# Binder design against a DUF806 family protein

The surface covered in this study combines one face of a helix with neighbouring strands and a loop. It belongs to a DUF806 family protein from Fructobacillus sp. CRL 2054, and the binder is a 71-residue miniprotein.

Target sequence, possibly a single domain of the protein: MTALSNLYGLLDGHFDWVDNTYIKAIPDDAPNNSTFIFMRDSTQQLKDFGSNAFRSMQYDLEIQIYYSTESELDYDSVELNLMRFLISNGYVIETVRGRIQDPDTAQDYQTIIVGKTERGI

Starting binder: SRYRLSVEVEGADPGSPPYRELARAAADLAAAPEGERQEAKQRFDRAKLLLLLSLPPDVDPKVSYRYEEVN

This is the structural model for those sequences.
């Protein structure tokens, strides 16, 4: 069982504002009038060797939130709820990249990088 | 004309480093030329989320904005 499959199982179907949840690749036919979460193993690992050694995660995972082009969601509110939910399940928010617009689909999206904490954290 | 963006977050310490960063990002957004405004907004939104995330989870912070022309 992988860290990615565990995160997928945690998020899939959990939030009513998420229409679809994808792993590893976004389908070519994913509609831009849907709100979806995409996740994959991070292709860049940042290791922290100093005082944060206990927070250096075995797995870094990338989460992208794509919003429908017709979305009326409060992005700050839903993202805060998502990040707090992840923290309550033992993840550490390592990076928040900030929302930008995808030029291909016109969807706004956010990218966050999370790590899984080890025992006692 | 110059513009000012003030952000007030009830439940947050205005002297804290994340609040100061948000205030700086707000000033940058208000001062950003049109060609740089999207990137400035991205940094502002990120700073706001990080401040809100730093608050205790049982706090429901109220965020207020003021965007004004300053002469």

All structures and outcomes here are computed, and none has been tested in the laboratory. Each variant is compared with the baseline, the best design up to that point. The starting binder is the first baseline, and it has no reliably predicted position on the target.

## p.Gln38Glu + p.Leu49Ala

What happens when the binder's second helix gains an acid and loses a leucine, at positions with no known contacts?

Predicted affinity falls. The variant has no dependable binding mode either, so contacts cannot explain the loss.

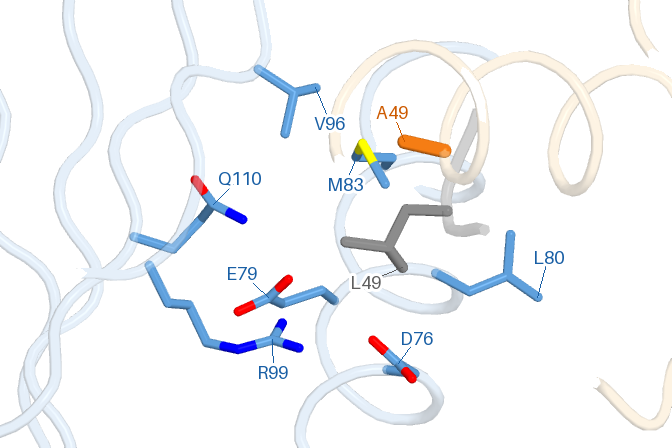
Binder p.Leu49Ala near target Asp76, Glu79, Leu80 and Met83, with the old side chain gray, the new one orange and target residues blue. Each close-up shows one of several predicted models, with close polar atoms joined by dashes; some don't hold up in repeat predictions, and the text doesn't count them.

## p.Arg46Glu + p.Leu50Ile

Binder Arg46 and Leu50 lie on the same helix, also without assignable partners. What does a charge reversal do alongside a change in branching?

The pair lowers predicted affinity. Placement remains uncertain, and the effects of the two mutations cannot be separated.

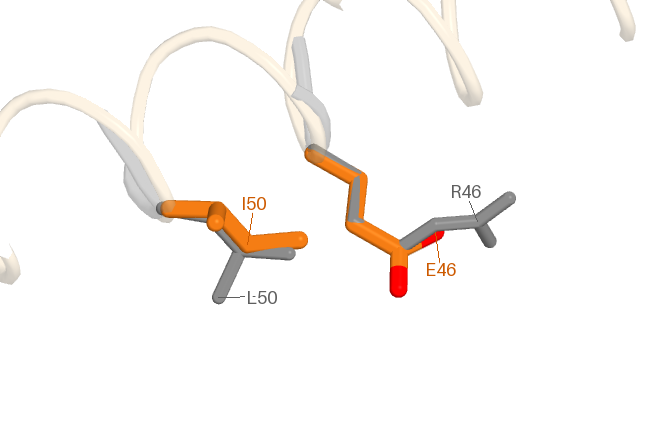
Binder p.Arg46Glu + p.Leu50Ile, with the old binder overlaid on the new pose and no target residue near enough to draw.

## p.Gln42Asn

Binder Gln42, in the second helix, has no established contacts yet. Does shortening it by one carbon matter?

It does: predicted affinity falls. Asparagine offers the same amide with less reach, but without a trustworthy pose no particular interaction can be blamed.

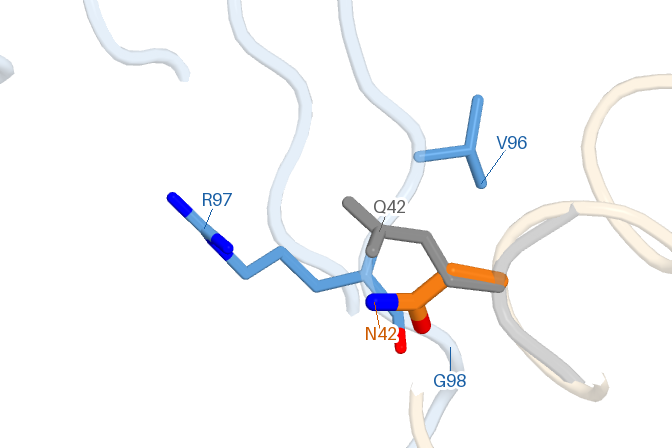
Binder p.Gln42Asn near target Val96, Arg97 and Gly98, with the old binder overlaid on the new pose.

## p.Gln38Met + p.Gln42Asn

How does that asparagine fare with a methionine one turn away, in place of another binder glutamine whose partners are unknown?

Predicted affinity again falls below the baseline. Methionine does not rescue the shorter amide, and the binding mode stays unresolved.

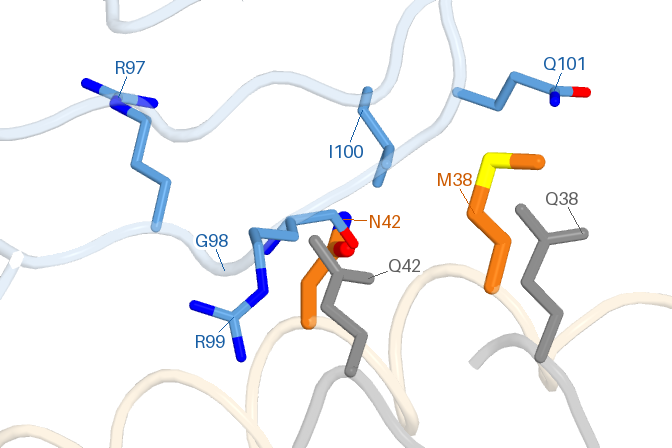
Binder p.Gln38Met + p.Gln42Asn beside target residues Arg97 to Gln101.

## p.Leu49Met

Binder Leu49 still has no assignable contacts. What follows from replacing it with an unbranched hydrophobic residue?

Predicted affinity rises sharply, and this variant becomes the baseline. The binder now docks convincingly, with Met49 lying against Asp76, Glu79, Leu80 and Met83 on the target helix. Methionine is longer and more flexible than leucine, which probably lets it follow this surface. With a pose available, the contacts of other binder residues can also be read.

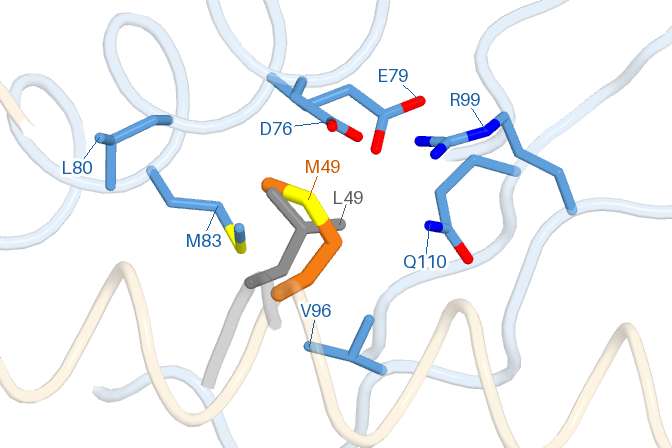
Binder p.Leu49Met among target Asp76, Glu79, Leu80, Met83 and Val96.

## p.Leu55Glu + p.Pro57Gln

In the binder loop after the second helix, Leu55 grazes target Arg84 and the backbone of Pro57 hydrogen-bonds to it. What do polar replacements do here?

They bring a steep fall in predicted affinity. Glu55 forms no salt bridge with the arginine, while Gln57 keeps the backbone bond and adds packing. Elsewhere, binder Met49 replaces Leu50 against target Val96, and binder Gln42 loses its bond to the target's Arg97 backbone. Altering the loop may shift how the whole helix sits.

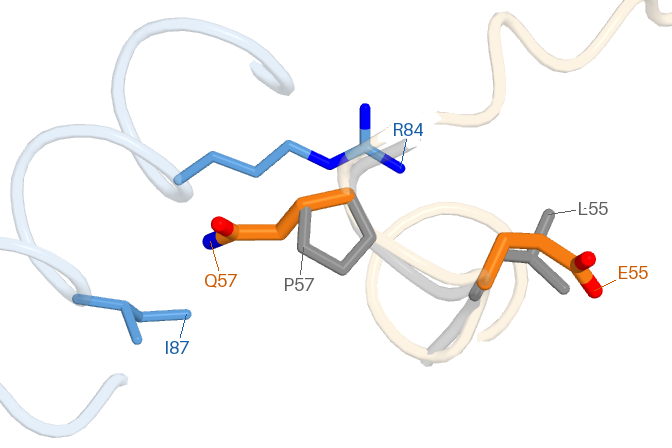
Binder p.Leu55Glu + p.Pro57Gln beside target Arg84 and Ile87.

## p.Leu52Met + p.Leu53Glu

Near the end of the binder helix, Leu52 rests on target Leu80, and Leu53 on target Met83, Ile87 and Ile93. How do methionine and glutamate compare?

Predicted affinity falls heavily, and the docking becomes unreliable. Pressing a carboxylate into a hydrophobic patch is the likeliest cost, although Met52 may contribute.

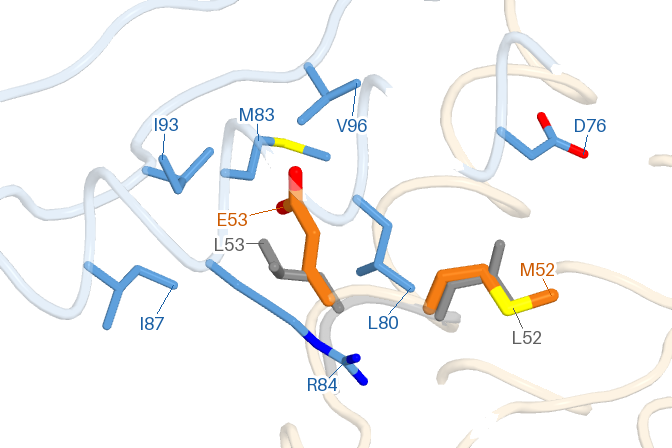
Binder p.Leu52Met + p.Leu53Glu, overlaid on the earlier pose near target Leu80, Met83, Ile87 and Ile93.

## p.Met49Leu + p.Leu55Ala

Binder Met49 spans target Asp76, Glu79, Leu80 and Met83, while Leu55 only brushes target Arg84. What if leucine returns at 49 and position 55 shrinks?

A large fall in predicted affinity follows. Leu49 reaches Glu79 and Met83 but misses Asp76 and Leu80, and binder Leu53 slips off target Ile93. Ala55 still brushes Arg84. This fits the earlier advantage of methionine at 49, though the alanine's share is unknown.

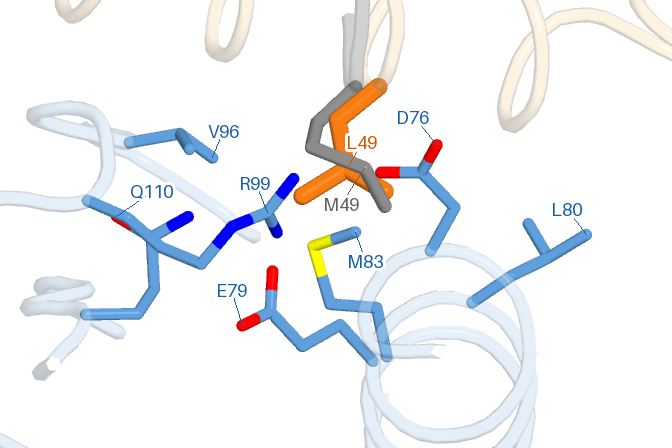
Binder p.Met49Leu among target Asp76, Glu79, Leu80 and Met83.

## p.Leu53Tyr

Binder Leu53 nestles against target Met83, Ile87 and Ile93. What does an aromatic ring do in its place?

Predicted affinity falls a long way, and no dependable pose remains. Together with the glutamate variant, this suggests a patch suited to a moderately sized aliphatic group, with little tolerance for extra bulk or polarity.

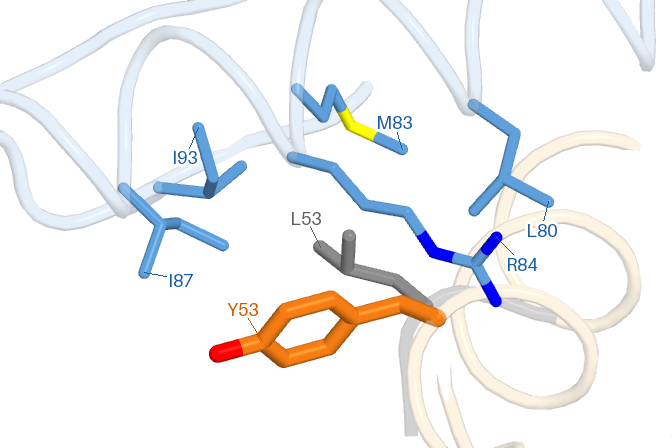
Binder p.Leu53Tyr near target Met83, Ile87 and Ile93.

## p.Gln38Lys + p.Leu53Ile

Binder Gln38 lightly touches target Ile100 and Gln101, and Leu53 occupies the hydrophobic patch just described. What is the effect of lysine and isoleucine?

Predicted affinity holds about level, so the baseline stays. Lys38 makes no lasting contact, while Ile53 keeps target Met83 and Ile87 but not Ile93. Preserving size and hydrophobicity at 53 appears sufficient, and 38 seems peripheral.

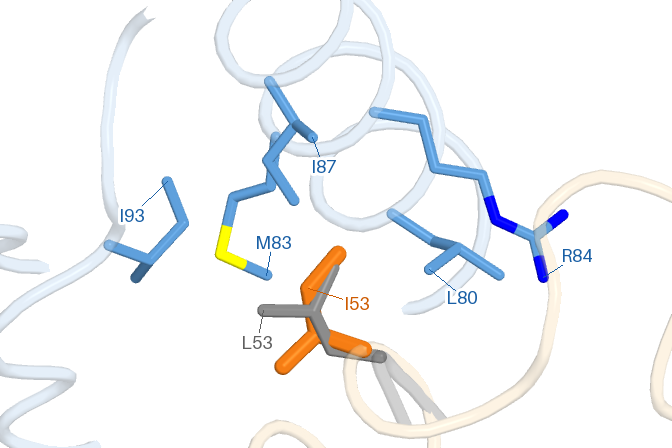
Binder p.Leu53Ile near target Met83, Ile87 and Ile93.

## p.Arg46Gln + p.Lys48Tyr

Binder Arg46 lies along target Val96 and Arg97 and hydrogen-bonds to the Val96 backbone. Binder Lys48 forms a salt bridge with target Asp76, close to the like-charged target Arg99. What happens when both become neutral?

Predicted affinity falls steeply, and the binder loses its defined position. Glutamine may be too short for the backbone bond, and tyrosine cannot form the salt bridge. Either or both could be responsible.

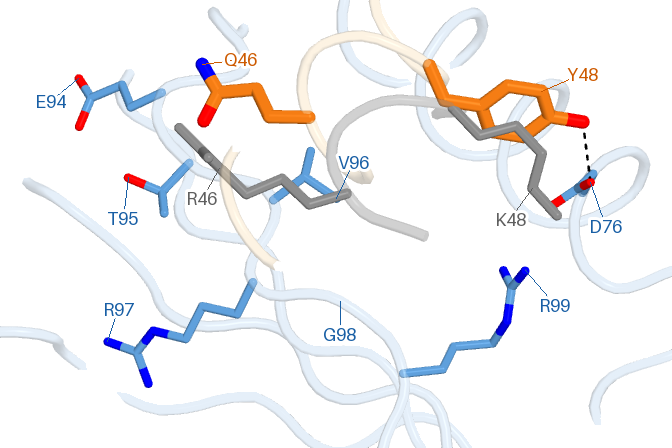
Binder p.Arg46Gln + p.Lys48Tyr near target Asp76, Val96, Arg97 and Arg99.

## p.Asp45Leu

Binder Asp45, midway along the helix, makes a salt bridge with target Arg99. How does a hydrophobic residue of similar shape fare?

The result is a large fall in predicted affinity, with no reliable docking. Leucine's side chain cannot hydrogen-bond, so it probably leaves polar groups of this target loop without a partner.

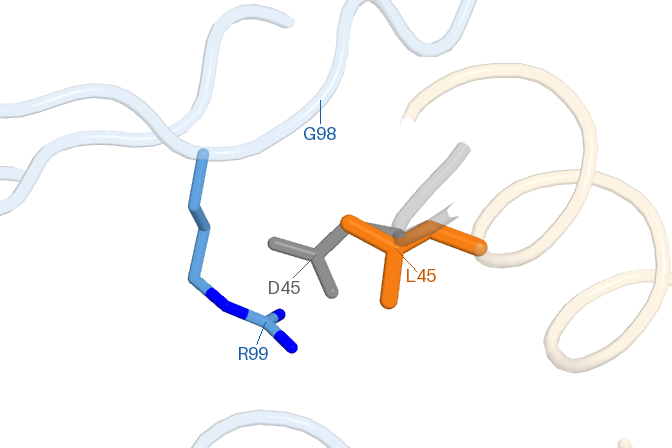
Binder p.Asp45Leu beside target Gly98 and Arg99.

## p.Gln42Leu + p.Leu52Phe

Binder Gln42 hydrogen-bonds to the backbone of target Arg97 and Gly98, and packs against both and Ile100. Binder Leu52 touches target Leu80. What does more hydrophobic surface bring?

Predicted affinity falls markedly. Leu42 still touches Gly98 and Ile100 but makes no hydrogen bonds, while Phe52 meets target Asp76 as well as Leu80. Binder Arg46 loses its bond to target Val96, and binder Lys48 and Met49 lose packing on target Asp76 and Glu79, respectively. The missing amide, the bulky ring or both may unseat the helix.

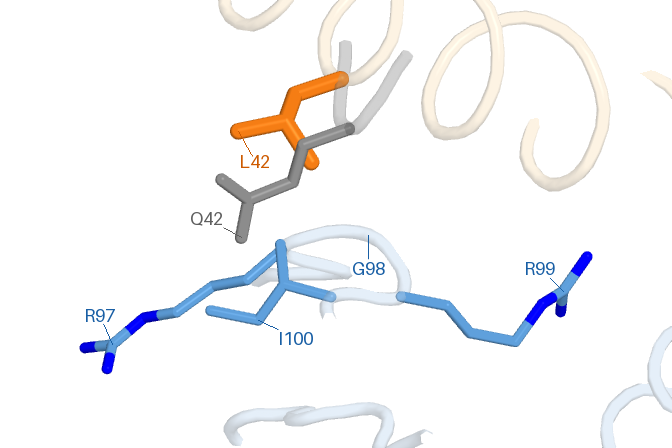
Binder p.Gln42Leu beside target Arg97, Gly98, Arg99 and Ile100.

## p.Pro17Glu + p.Lys48Arg

Pro17, in the binder's first helix, has no steady contact, whereas Lys48 pairs with target Asp76. What results from adding an acid and exchanging one base for another?

Predicted affinity falls. Arg48 keeps the salt bridge and remains near target Arg99, and Glu17 stays clear of the target. The backbones of binder Leu52 and Leu55 gain bonds to target Arg84. However, binder Gln42 and Arg46 lose their bonds to target Arg97 and Val96, respectively, and binder Leu50 leaves Val96. That trade seems unfavorable, whichever mutation causes it.

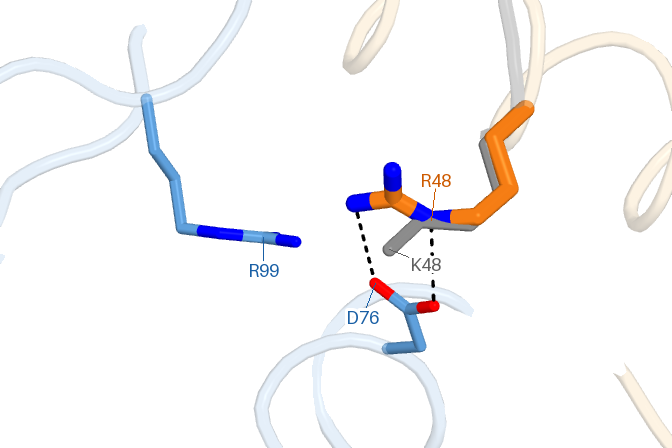
Binder p.Lys48Arg near target Asp76 and Arg99.

## p.Arg43Glu + p.Asp45Ser

Binder Arg43 has no persistent partner, and Asp45 is paired with target Arg99. What happens when the first reverses its charge and the second becomes serine?

Predicted affinity rises, and both mutations join Met49 in the baseline. Ser45 packs against Arg99 and hydrogen-bonds to its backbone, while Glu43 makes no steady contact. The salt bridge is therefore dispensable in this design. Given the leucine result, position 45 seems to need a small polar group, although Glu43 could account for the gain indirectly.

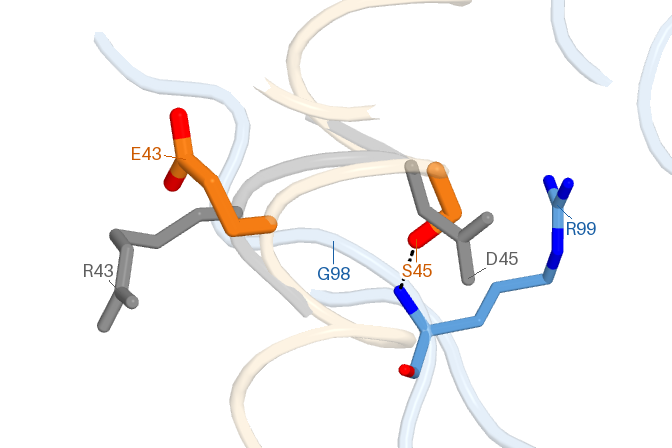
Binder p.Arg43Glu + p.Asp45Ser near target Gly98 and Arg99.

## p.Leu55Met + p.Pro57Gly

Binder Leu55 skims target Arg84, which bonds to the backbone of binder Pro57. How does the loop respond to more flexible residues?

Predicted affinity is essentially unchanged, and the baseline is kept. The backbone of Met55 now bonds to Arg84, while Gly57 only grazes it. One backbone interaction may simply compensate for the other.

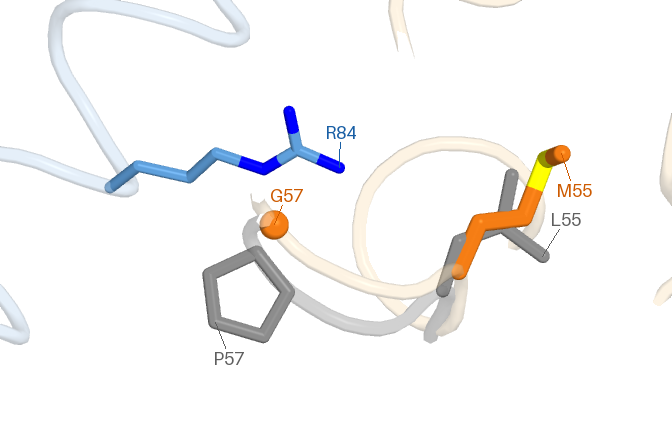
Binder p.Leu55Met + p.Pro57Gly beside target Arg84.

## p.Met49Phe + p.Leu55Met

Binder Met49 lies across target Asp76, Glu79, Leu80 and Met83, and Leu55 sits at the edge of target Arg84. What does phenylalanine at 49 do together with methionine at 55?

Predicted affinity falls sharply, and the pose becomes uncertain. Met55 was tolerated alongside Gly57, so suspicion rests mainly on Phe49. A rigid ring probably cannot adapt to the target helix as methionine does.

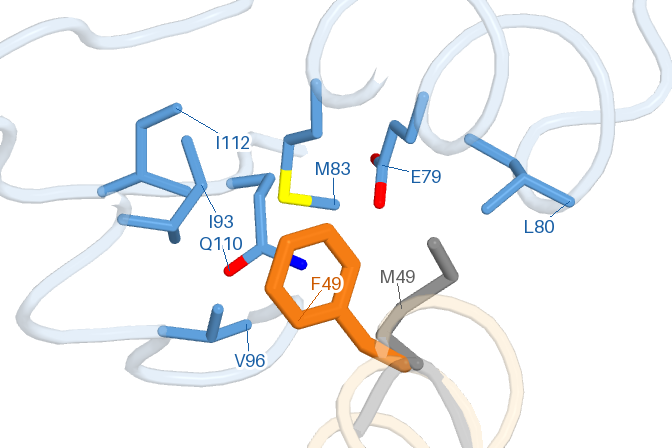
Binder p.Met49Phe, overlaid on the earlier pose near target Glu79, Leu80, Met83 and Val96.

## p.Tyr65Glu + p.Val70Ile

On the binder's second strand, Tyr65 just reaches target Asp76, and Val70 has no stable contact. What follows from glutamate and isoleucine here?

Predicted affinity rises, and both mutations are carried forward. The contacts do not explain why: Glu65 sits near the like-charged Asp76, and Ile70 stays off the target. An effect on the binder's own fold is possible.

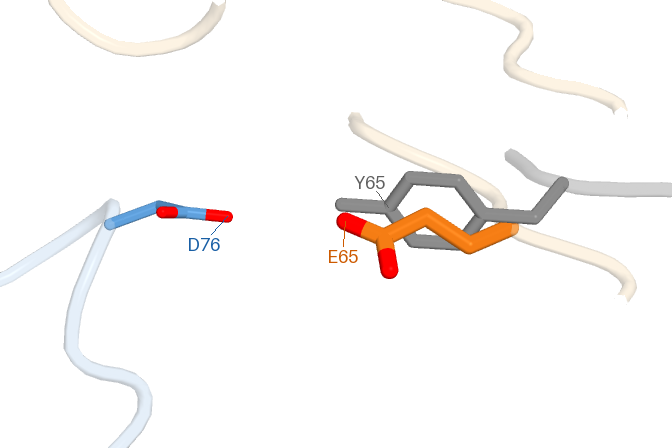
Binder p.Tyr65Glu near target Asp76.

## The best design

The last variant is the best overall, carrying p.Arg43Glu + p.Asp45Ser + p.Leu49Met + p.Tyr65Glu + p.Val70Ile. Its predicted affinity is far above that of the starting binder, and its interface is modelled with confidence.

Final binder: SRYRLSVEVEGADPGSPPYRELARAAADLAAAPEGERQEAKQEFSRAKMLLLLSLPPDVDPKVSERYEEIN

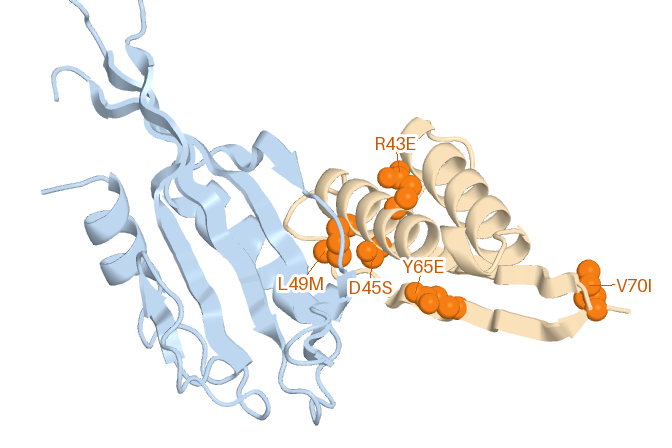
The final complex, with the target pale blue, the binder pale orange and side chains that differ from the start as orange spheres.

## What this target wants

The predictions favor a binder helix with a flexible, aliphatic core. Methionine at binder position 49, against target Asp76, Glu79, Leu80 and Met83, has the clearest support. Position 53 suits leucine or isoleucine against target Met83 and Ile87. Binder Leu50 and Leu52 extend this packing to target Val96 and Leu80.

Around that core, the predictions favor well-placed polar groups. Binder Gln42, Ser45 and Arg46 hydrogen-bond to the target backbone from Val96 to Arg99, and binder Lys48 pairs with target Asp76. The binder loop that follows offers its backbone to target Arg84.

The changes to avoid, judging by predicted affinity, are tyrosine at binder position 53, leucine at 45, and a shortened amide at 42. Evidence from paired mutations also argues against alanine or phenylalanine at 49, an acid at 53, leucine at 42, polar replacements at 55 and 57 together, and removing the positive charges at 46 and 48.